# Tuning a minibinder against ribosomal protein bS6

The target is bS6, a protein of the small ribosomal subunit, here from a SAR202 cluster bacterium. The binding site lies mostly on its β-strands and neighboring loops, where hydrophobic side chains sit among charged ones.

Target sequence: MPREREYELLMVLSPALDEAGSSKAVENVHKLISDRGGNLTAQEDWGLKRLAYPLRDFREGNYHLARFTIEVGQLRDLEASLRLREEVLRHLLTRVEA

Starting 88-residue minibinder: MKKEELLKLFEEAFESKDTKELKEIADKINEVFKKQGLPFKIIKAFKNDEGDPAILFLVEDKDGYINELRMYSEDEIEEKLEKFLEEQ

Predicted starting complex, target first:
């Protein structure tokens, strides 16, 4: 039986994207999750935030939080795929309890 | 200002068992910030099973900037907190 667990993914998206580009970037990340058998359980859009220190020369970023379930064996591949996305300036993936 | 209350709460965050407990502790830290007139708000806290960092706090300052407060062990709490508060 596959071991599914719940995770939170925080991502900081490039502020160079317009509204349509930002929506597409979020859709693309959600697709990376769903392509790996994951299921979104919640999401939050925190909007544009100013950064105390720059990320790739940007002093702002669009913060998006996704909560999802996924098989534990898929996490390494998901993280690798996120690192390839130029629109994702930074991501933090953590397990939700239990 | 009295750092002892904050230090205890940050230590409790390292001892938290789940996401719910961590959020409750972050809310208590925010109440102490408010009570002591410190213009900070933790908007999210993350524990990392891999330990890099062991806990990350996202903290909004008085100007709305997001700061990362990274803690790799309980031994770092006092030094990191003092440095963070001093830089304001």
């Amino acid at each position: 039986m596959p071991r599914e667990r719940e995770y939170e993914l925080l991502m900081v998206l490039s502020p160079a994207l317009d509204e349509a580009g930002s929506s597409k970037a979020v859709e693309n990340v959600h697709k990376l999750i769903s392509d790996r058998g994951g299921n979104l359980t919640a999401q939050e859009d925190w909007g544009l935030k100013r950064l105390a220190y720059p990320l790739r020369d940007f002093r702002e970023g669009n913060y998006h939080l996704a909560r999802f379930t996924i098989e534990v064996g898929q996490l390494r591949d998901l993280e690798a795929s996120l690192r390839l996305r130029e629109e994702v300036l930074r991501h933090l993936l953590t397990r939700v309890e239990a | 200002m009295k750092k002892e209350e904050l230090l205890k709460l940050f230590e409790e965050a390292f001892e938290s068992k789940d996401t719910k407990e961590l959020k409750e502790i972050a809310d208590k830290i925010n109440e102490v910030f408010k009570k002591q007139g410190l213009p900070f708000k933790i908007i999210k806290a993350f524990k990392n099973d891999e330990g890099d960092p062991a806990i990350l706090f996202l903290v909004e300052d008085k100007d709305g900037y997001i700061n990362e407060l990274r803690m790799y062990s309980e031994d770092e709490i006092e030094e990191k907190l003092e440095k963070f508060l001093e830089e304001q």

Nothing here is measured in a lab: the structures and binding effects are all computational predictions. A script picks mutations in the binder, and each mutant is compared with the parent, the best design up to that point.

## Leucine 56 to isoleucine, asparagine 67 to valine, glutamate 68 to arginine

This mutant is one to drop, with far worse predicted binding. It has no reliable pose, so explanations are tentative. In the parent, binder Leu56 and Asn67 rest on target Leu92 and Ala52, while Glu68 forms a salt bridge with target Arg90. Arginine would turn that attraction into repulsion.

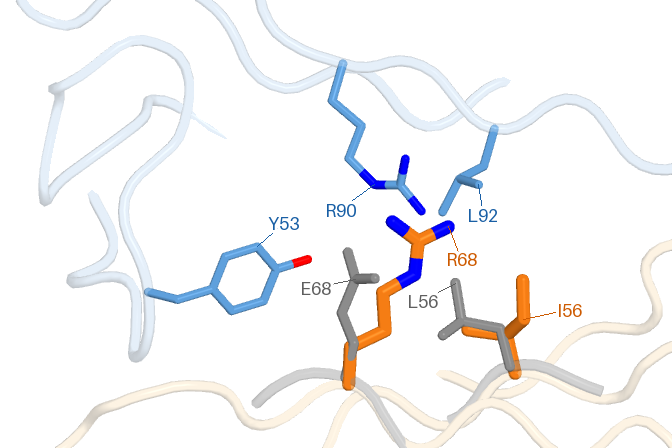
Arg68 and Ile56 overlaid on the parent's pose near target Tyr53, Arg90 and Leu92, with old side chains gray, new ones orange and target residues blue. These views use one predicted model apiece and draw its polar contacts as dashes; the text follows the consensus of the predictions, so the two can differ.

## Leucine 56 to isoleucine, glutamate 68 to glycine

In the model, this pair appears to compromise binding, and the pose is again uncertain. Glycine cannot pair with target Arg90 and tends to destabilize strands, though Ile56 may share the blame.

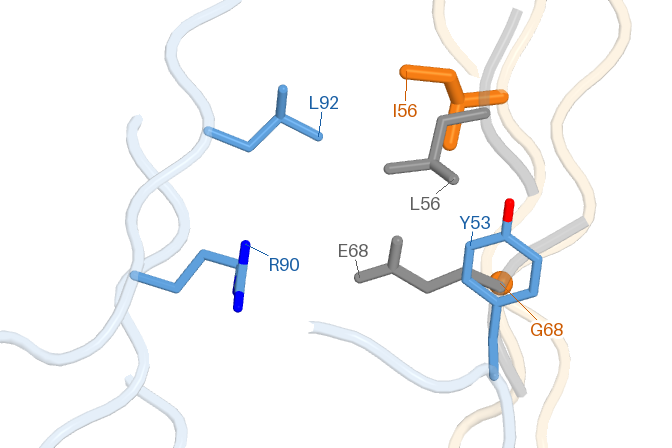
Ile56 and Gly68 with target Tyr53, Arg90 and Leu92.

## Glutamate 60 to aspartate, asparagine 67 to arginine, glutamate 68 to lysine

With these mutations, the predicted verdict is severe impairment. No dependable pose emerges. Binder Glu60 has no stable target contact to lose, so the likelier trouble is positive charge replacing the partner of target Arg90.

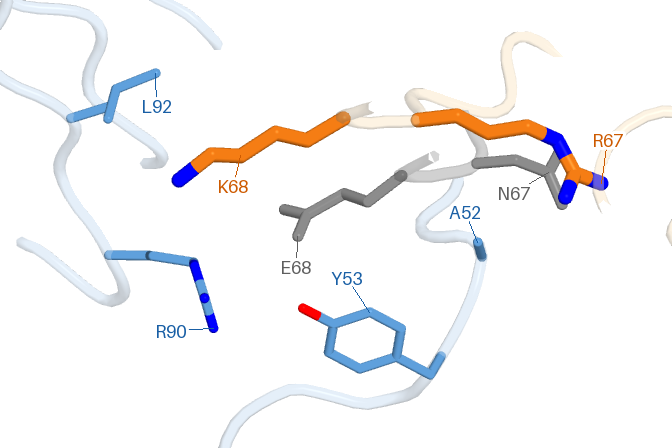
Lys68 and Arg67 with target Ala52, Tyr53, Arg90 and Leu92.

## Isoleucine 66 to arginine, glutamate 68 to arginine, arginine 70 to histidine

Against the parent, this mutant is predicted to be far weaker, and its placement is unresolved. Binder Ile66 normally lies against target Lys49 and pairs its backbone with target Arg50 and Ala52. Two new arginines facing basic residues probably outweigh any relief from removing binder Arg70 beside target Arg90.

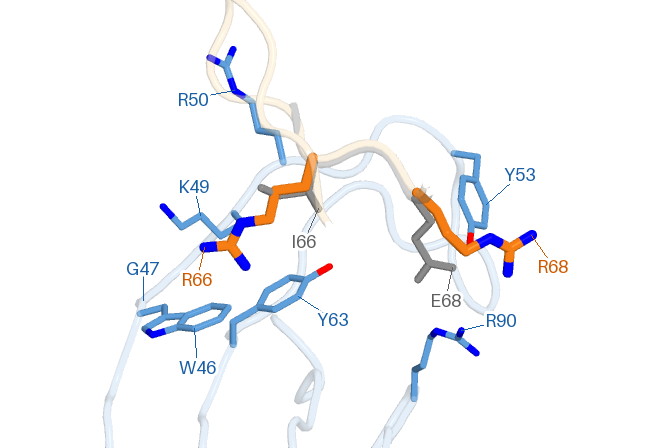
Arg66 and Arg68 overlaid on the parent's pose near target Lys49, Arg50 and Arg90.

## Aspartate 49 to phenylalanine, leucine 56 to lysine

This mutant is a discard, predicted to bind worse and lacking a trustworthy pose. Phenylalanine cannot keep binder Asp49's salt bridge with target Arg95, and lysine brings charge to hydrophobic target Leu92. Either could matter.

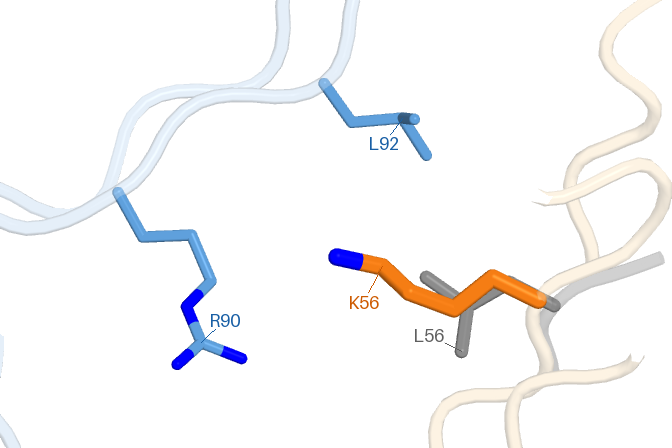
Lys56 with target Arg90 and Leu92.

## Glycine 64 to tryptophan, asparagine 67 to methionine

The calculations suggest this pair badly compromises binding, and they settle on no pose. Binder Gly64 only grazes target Arg50, but tryptophan could crowd the backbone pairing nearby. Met67's effect beside target Ala52 cannot be separated out.

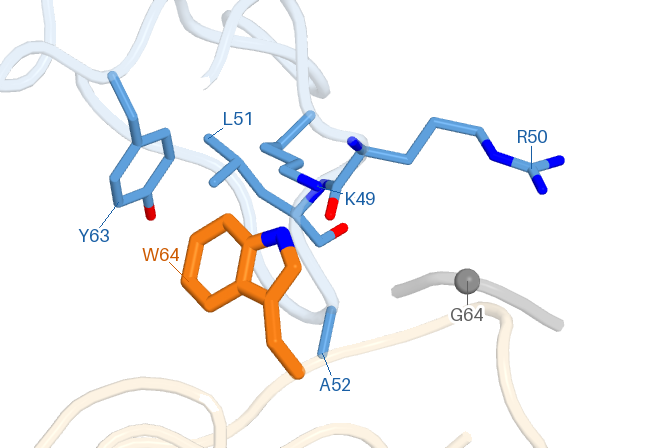
Trp64 overlaid on the parent's pose near target Lys49, Arg50 and Tyr63.

## Isoleucine 43 to leucine, leucine 56 to valine

Introduce these two, and the forecast for binding is a large improvement. Both keep their partners, position 43 on target Trp46 and position 56 on target Leu92. Elsewhere, binder Thr19 gains packing and hydrogen bonds with target Val96. The reshaped side chains may let the binder seat better, although neither is tested alone. This mutant becomes the parent.

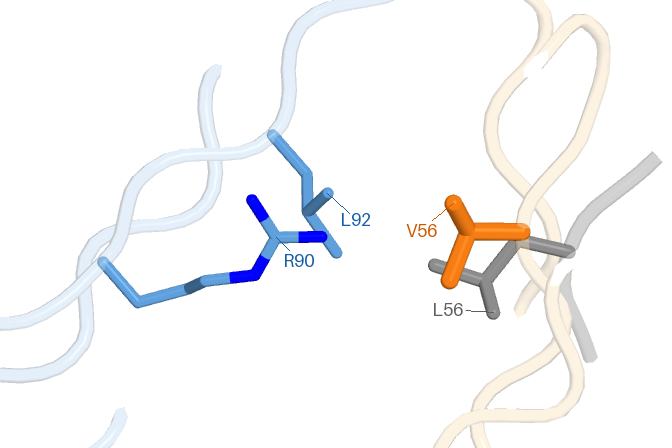
Val56 with target Arg90 and Leu92.

## Glutamate 50 to methionine, leucine 58 to isoleucine, tyrosine 72 to arginine

Next to the parent, this mutant is predicted to be stronger. Position 50 trades a salt bridge with target Arg76 for packing on target Leu75, Glu79 and Leu93, plus a backbone hydrogen bond with Leu93. Covering that partly hydrophobic patch plausibly helps.

Position 58 shifts from target Trp46 and Leu92 to Leu10, while position 72 has no lasting contact before or after. Binder Thr19 moves its hydrogen bonds to target Glu97. All three mutations carry forward.

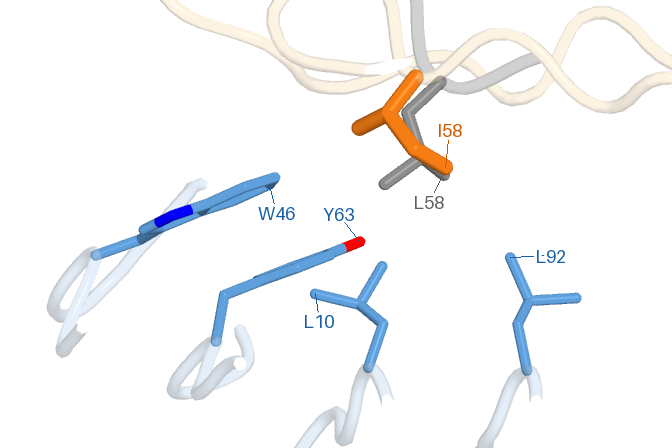
Ile58 with target Leu10, Trp46, Tyr63 and Leu92.

## Threonine 19 to leucine, leucine 43 to tryptophan, valine 56 to asparagine

This mutant goes out, with much worse predicted binding. Binder Leu19 spreads over target Glu8, Thr94 and Val96 but loses the hydrogen bonds to Glu97. Binder Trp43 and Asn56 still touch target Trp46 and Leu92, though the first may be too bulky and the second too polar.

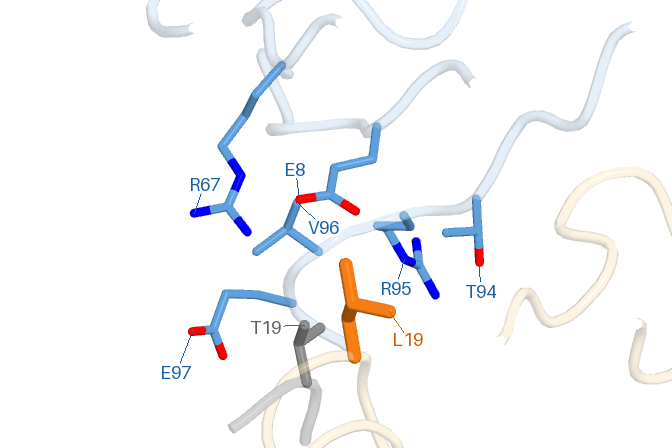
Leu19 with target Glu8, Thr94, Val96 and Glu97.

## Threonine 19 to serine, methionine 50 to glutamate

As modelled, this pair appears to weaken binding. Binder Ser19 bonds with target Arg95 and Val96 instead of Glu97. The restored Glu50 finds no regular partner, giving up methionine's hold around target Leu93. That fits a hydrophobic preference at position 50, without isolating it.

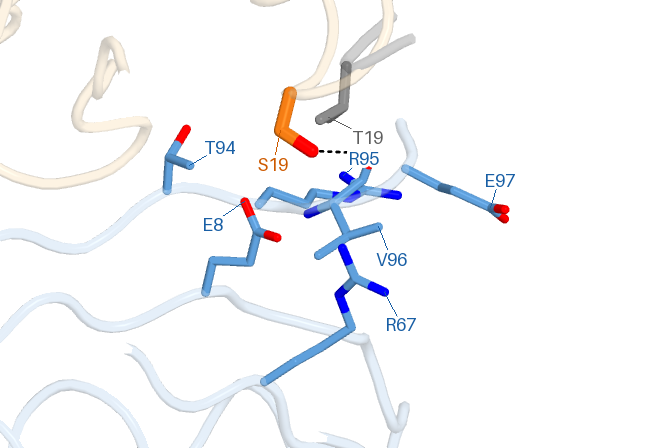
Ser19 with target Arg95, Val96 and Glu97.

## Phenylalanine 46 to tyrosine, glutamate 87 to leucine

If these go in, the expected result for binding is heavy impairment. Binder Phe46 nestles among target Leu10, Leu65, Leu92 and Thr94. Tyrosine loses Leu65 and touches Glu8, perhaps shifting to accommodate its hydroxyl. Binder Leu87 also forfeits glutamate's hydrogen bond to target Tyr53.

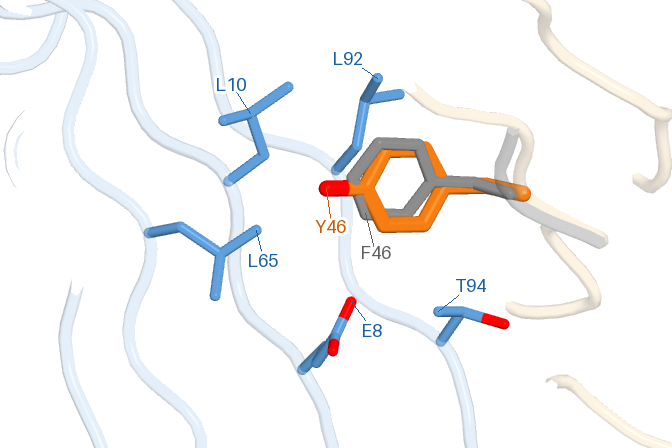
Tyr46 with target Glu8, Leu10, Leu65, Leu92 and Thr94.

## Methionine 50 to isoleucine, asparagine 67 to histidine

Compared with the parent, predicted binding is stronger. Binder Ile50 lets go of target Leu75 and Glu79 but keeps the packing and backbone bond with Leu93. His67 rests on target Ala52, which asparagine only brushes in the parent. Binder Asn48 also gains packing and hydrogen bonds with target Arg95, suggesting a better-seated loop. This mutant is the new parent.

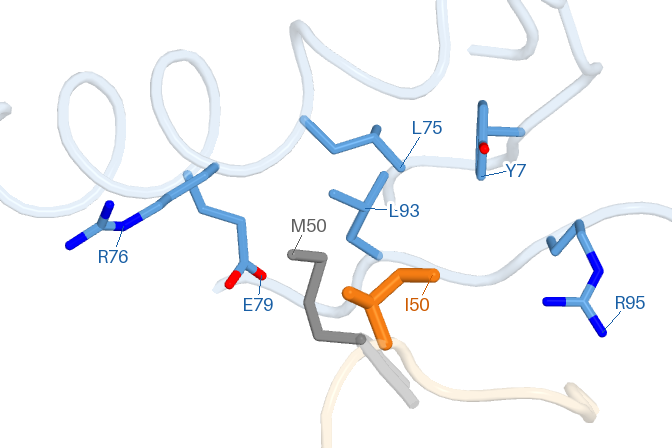
Ile50 with target Leu75, Glu79, Leu93 and Arg95.

## Phenylalanine 46 to glutamate, isoleucine 50 to valine, aspartate 63 to asparagine

This mutant is a reject, predicted to bind far worse. Binder Glu46 hydrogen-bonds to target Thr94, but it puts negative charge among leucines and beside target Glu8, a likely penalty. Val50 packs more widely yet loses the backbone bond with target Leu93. Asn63 keeps its backbone bond to target Arg50.

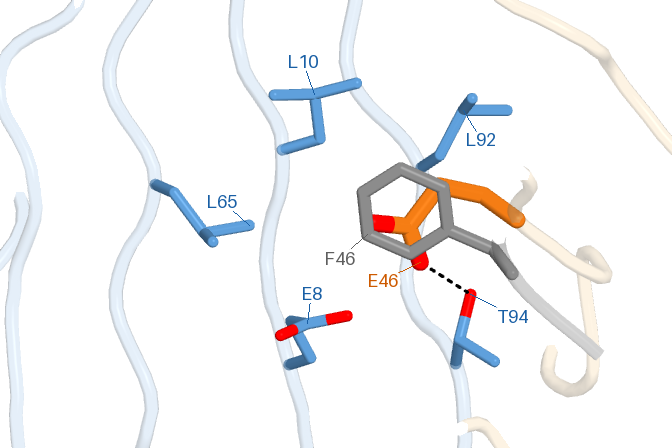
Glu46 with target Glu8, Leu10, Leu65, Leu92 and Thr94.

## Aspartate 63 to asparagine, glutamate 87 to arginine

In the predictions, this pair appears neutral. Binder position 63 holds target Arg50 through the backbone, which either residue can do, and position 87 loses only a glancing contact with target Tyr53. This points toward positions 46 and 50 for the previous mutant's decline. The parent stays.

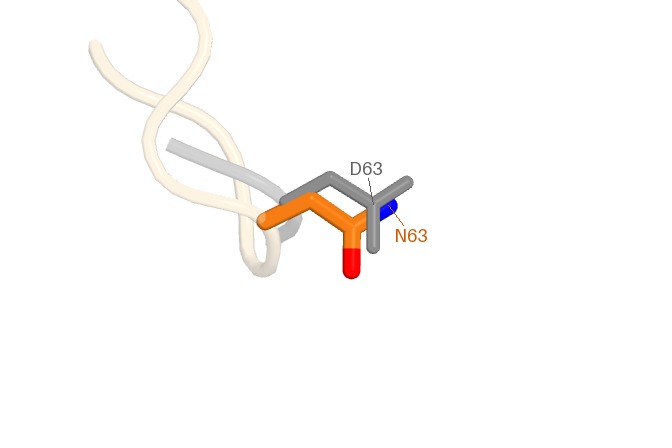
Asn63, with no target residue near enough to be drawn.

## Leucine 43 to valine, isoleucine 50 to aspartate, isoleucine 66 to arginine

With this trio, the computed verdict on binding is major impairment, and no credible pose remains. Valine may fall short of target Trp46, aspartate is a poor match for target Leu93, and arginine brings like charge toward target Lys49.

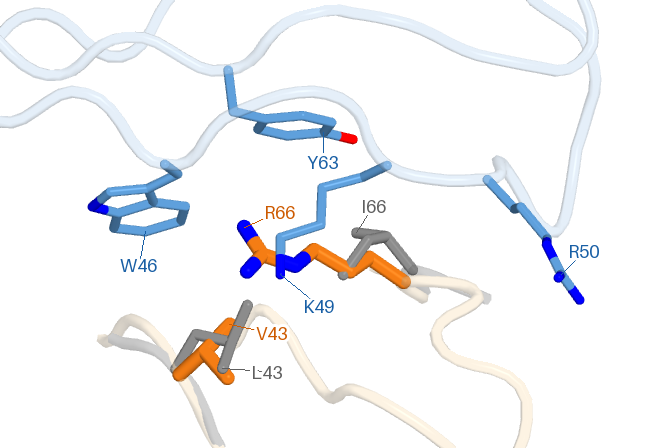
Arg66 and Val43 overlaid on the parent's pose near target Trp46, Lys49, Arg50 and Tyr63.

## Aspartate 18 to tryptophan, lysine 44 to methionine, histidine 67 to leucine

Set against the parent, this mutant is predicted to be much weaker. Binder Met44 still lies on target Trp46 and Leu65 but lacks lysine's salt bridge with target Glu8, a plausible cost. Trp18 adds target Glu97 to its Ala98 contact, while neighboring Thr19 loses its bonds to Glu97. Leu67 stays on target Ala52.

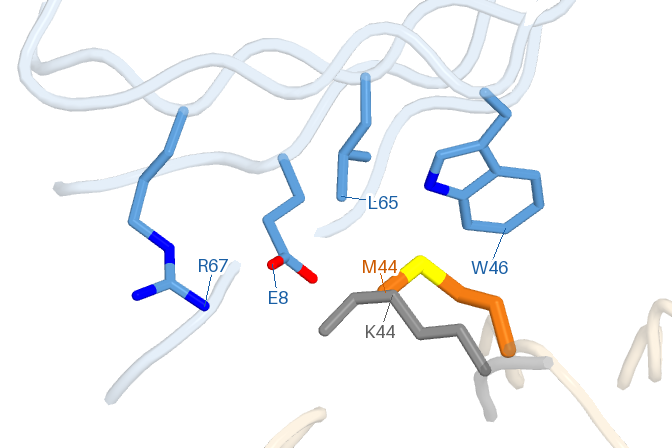
Met44 with target Glu8, Trp46, Leu65 and Arg67.

## Lysine 44 to tyrosine, arginine 70 to proline

This mutant is dropped, with far poorer predicted binding. Binder Tyr44 replaces the salt bridge to target Glu8 with a hydrogen bond, and binder Lys23 picks up the charge pairing. Pro70 loses only a faint touch on target Leu92, but proline can disrupt a strand. Backbone bonds to target Arg95 and Glu97 disappear too.

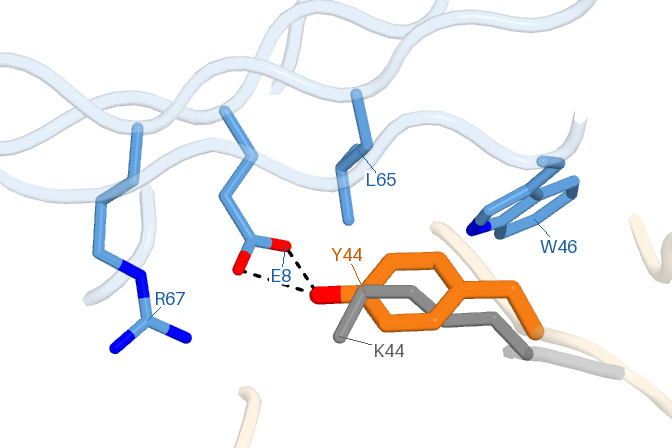
Tyr44 with target Glu8, Trp46, Leu65 and Arg67.

## Aspartate 18 to alanine, aspartate 49 to glutamate

By the model's account, this pair appears to reduce binding. Binder position 18 slides from target Ala98 to Glu97, and position 49 leaves target Leu92 for Tyr7 and the Leu93 backbone. The loss of binder Thr19's bonds to target Glu97, and Asn48's backbone pairing with target Arg95, may outweigh the new contacts.

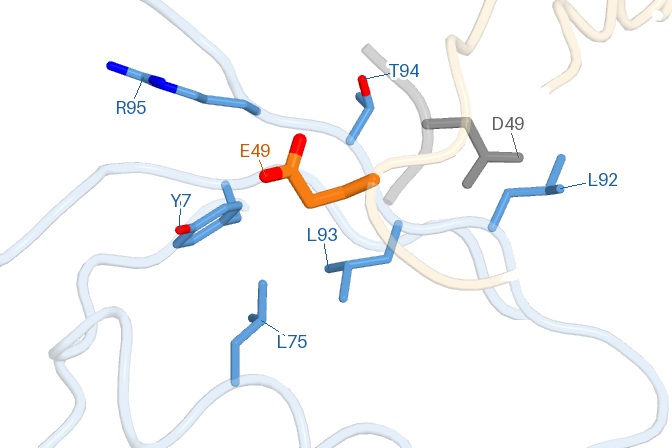
Glu49 with target Tyr7, Leu92, Leu93 and Arg95.

## What bS6 wants from a binder

The best design carries Leu43, Ile50, Val56, Ile58, His67 and Arg72. It is predicted to bind far better than the start, with a confidently modelled interface.

Final sequence: MKKEELLKLFEEAFESKDTKELKEIADKINEVFKKQGLPFKILKAFKNDIGDPAIVFIVEDKDGYIHELRMRSEDEIEEKLEKFLEEQ

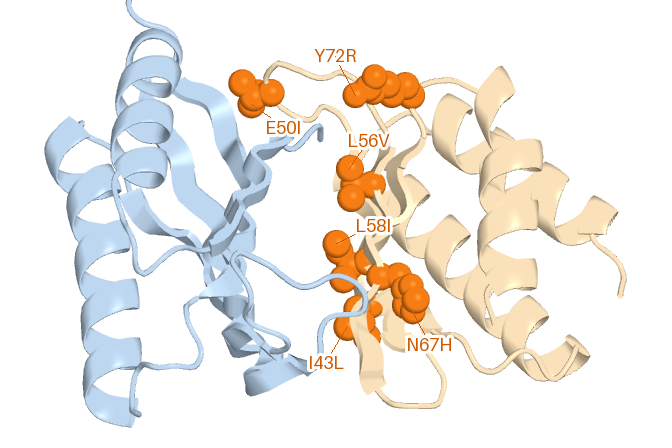
The final complex, with the target pale blue, the binder pale orange and side chains that differ from the start as orange spheres.

Because the mutations come in groups, individual preferences are inferred. The predictions favor a hydrophobic center on the binder: Phe46 among the target's leucines, Leu43 on target Trp46, Val56 on target Leu92, Ile58 on target Leu10 and Trp46, and isoleucine or methionine at position 50 on target Leu93.

Around that center, they favor complementary charges, with binder Lys44 facing target Glu8 and Glu68 facing target Arg90. Backbone pairing secures the edges: binder Thr19, Asn48 and Ile50 bond with target Glu97, Arg95 and Leu93, while Ile66 bonds with target Arg50 and Ala52, flanked by the packing of binder Tyr65 and His67.

The predictions argue against positive charge at binder positions 66 and 68, polar groups at 46 and 56, acids at 50, bulk at 64, and giving up the lysine at 44.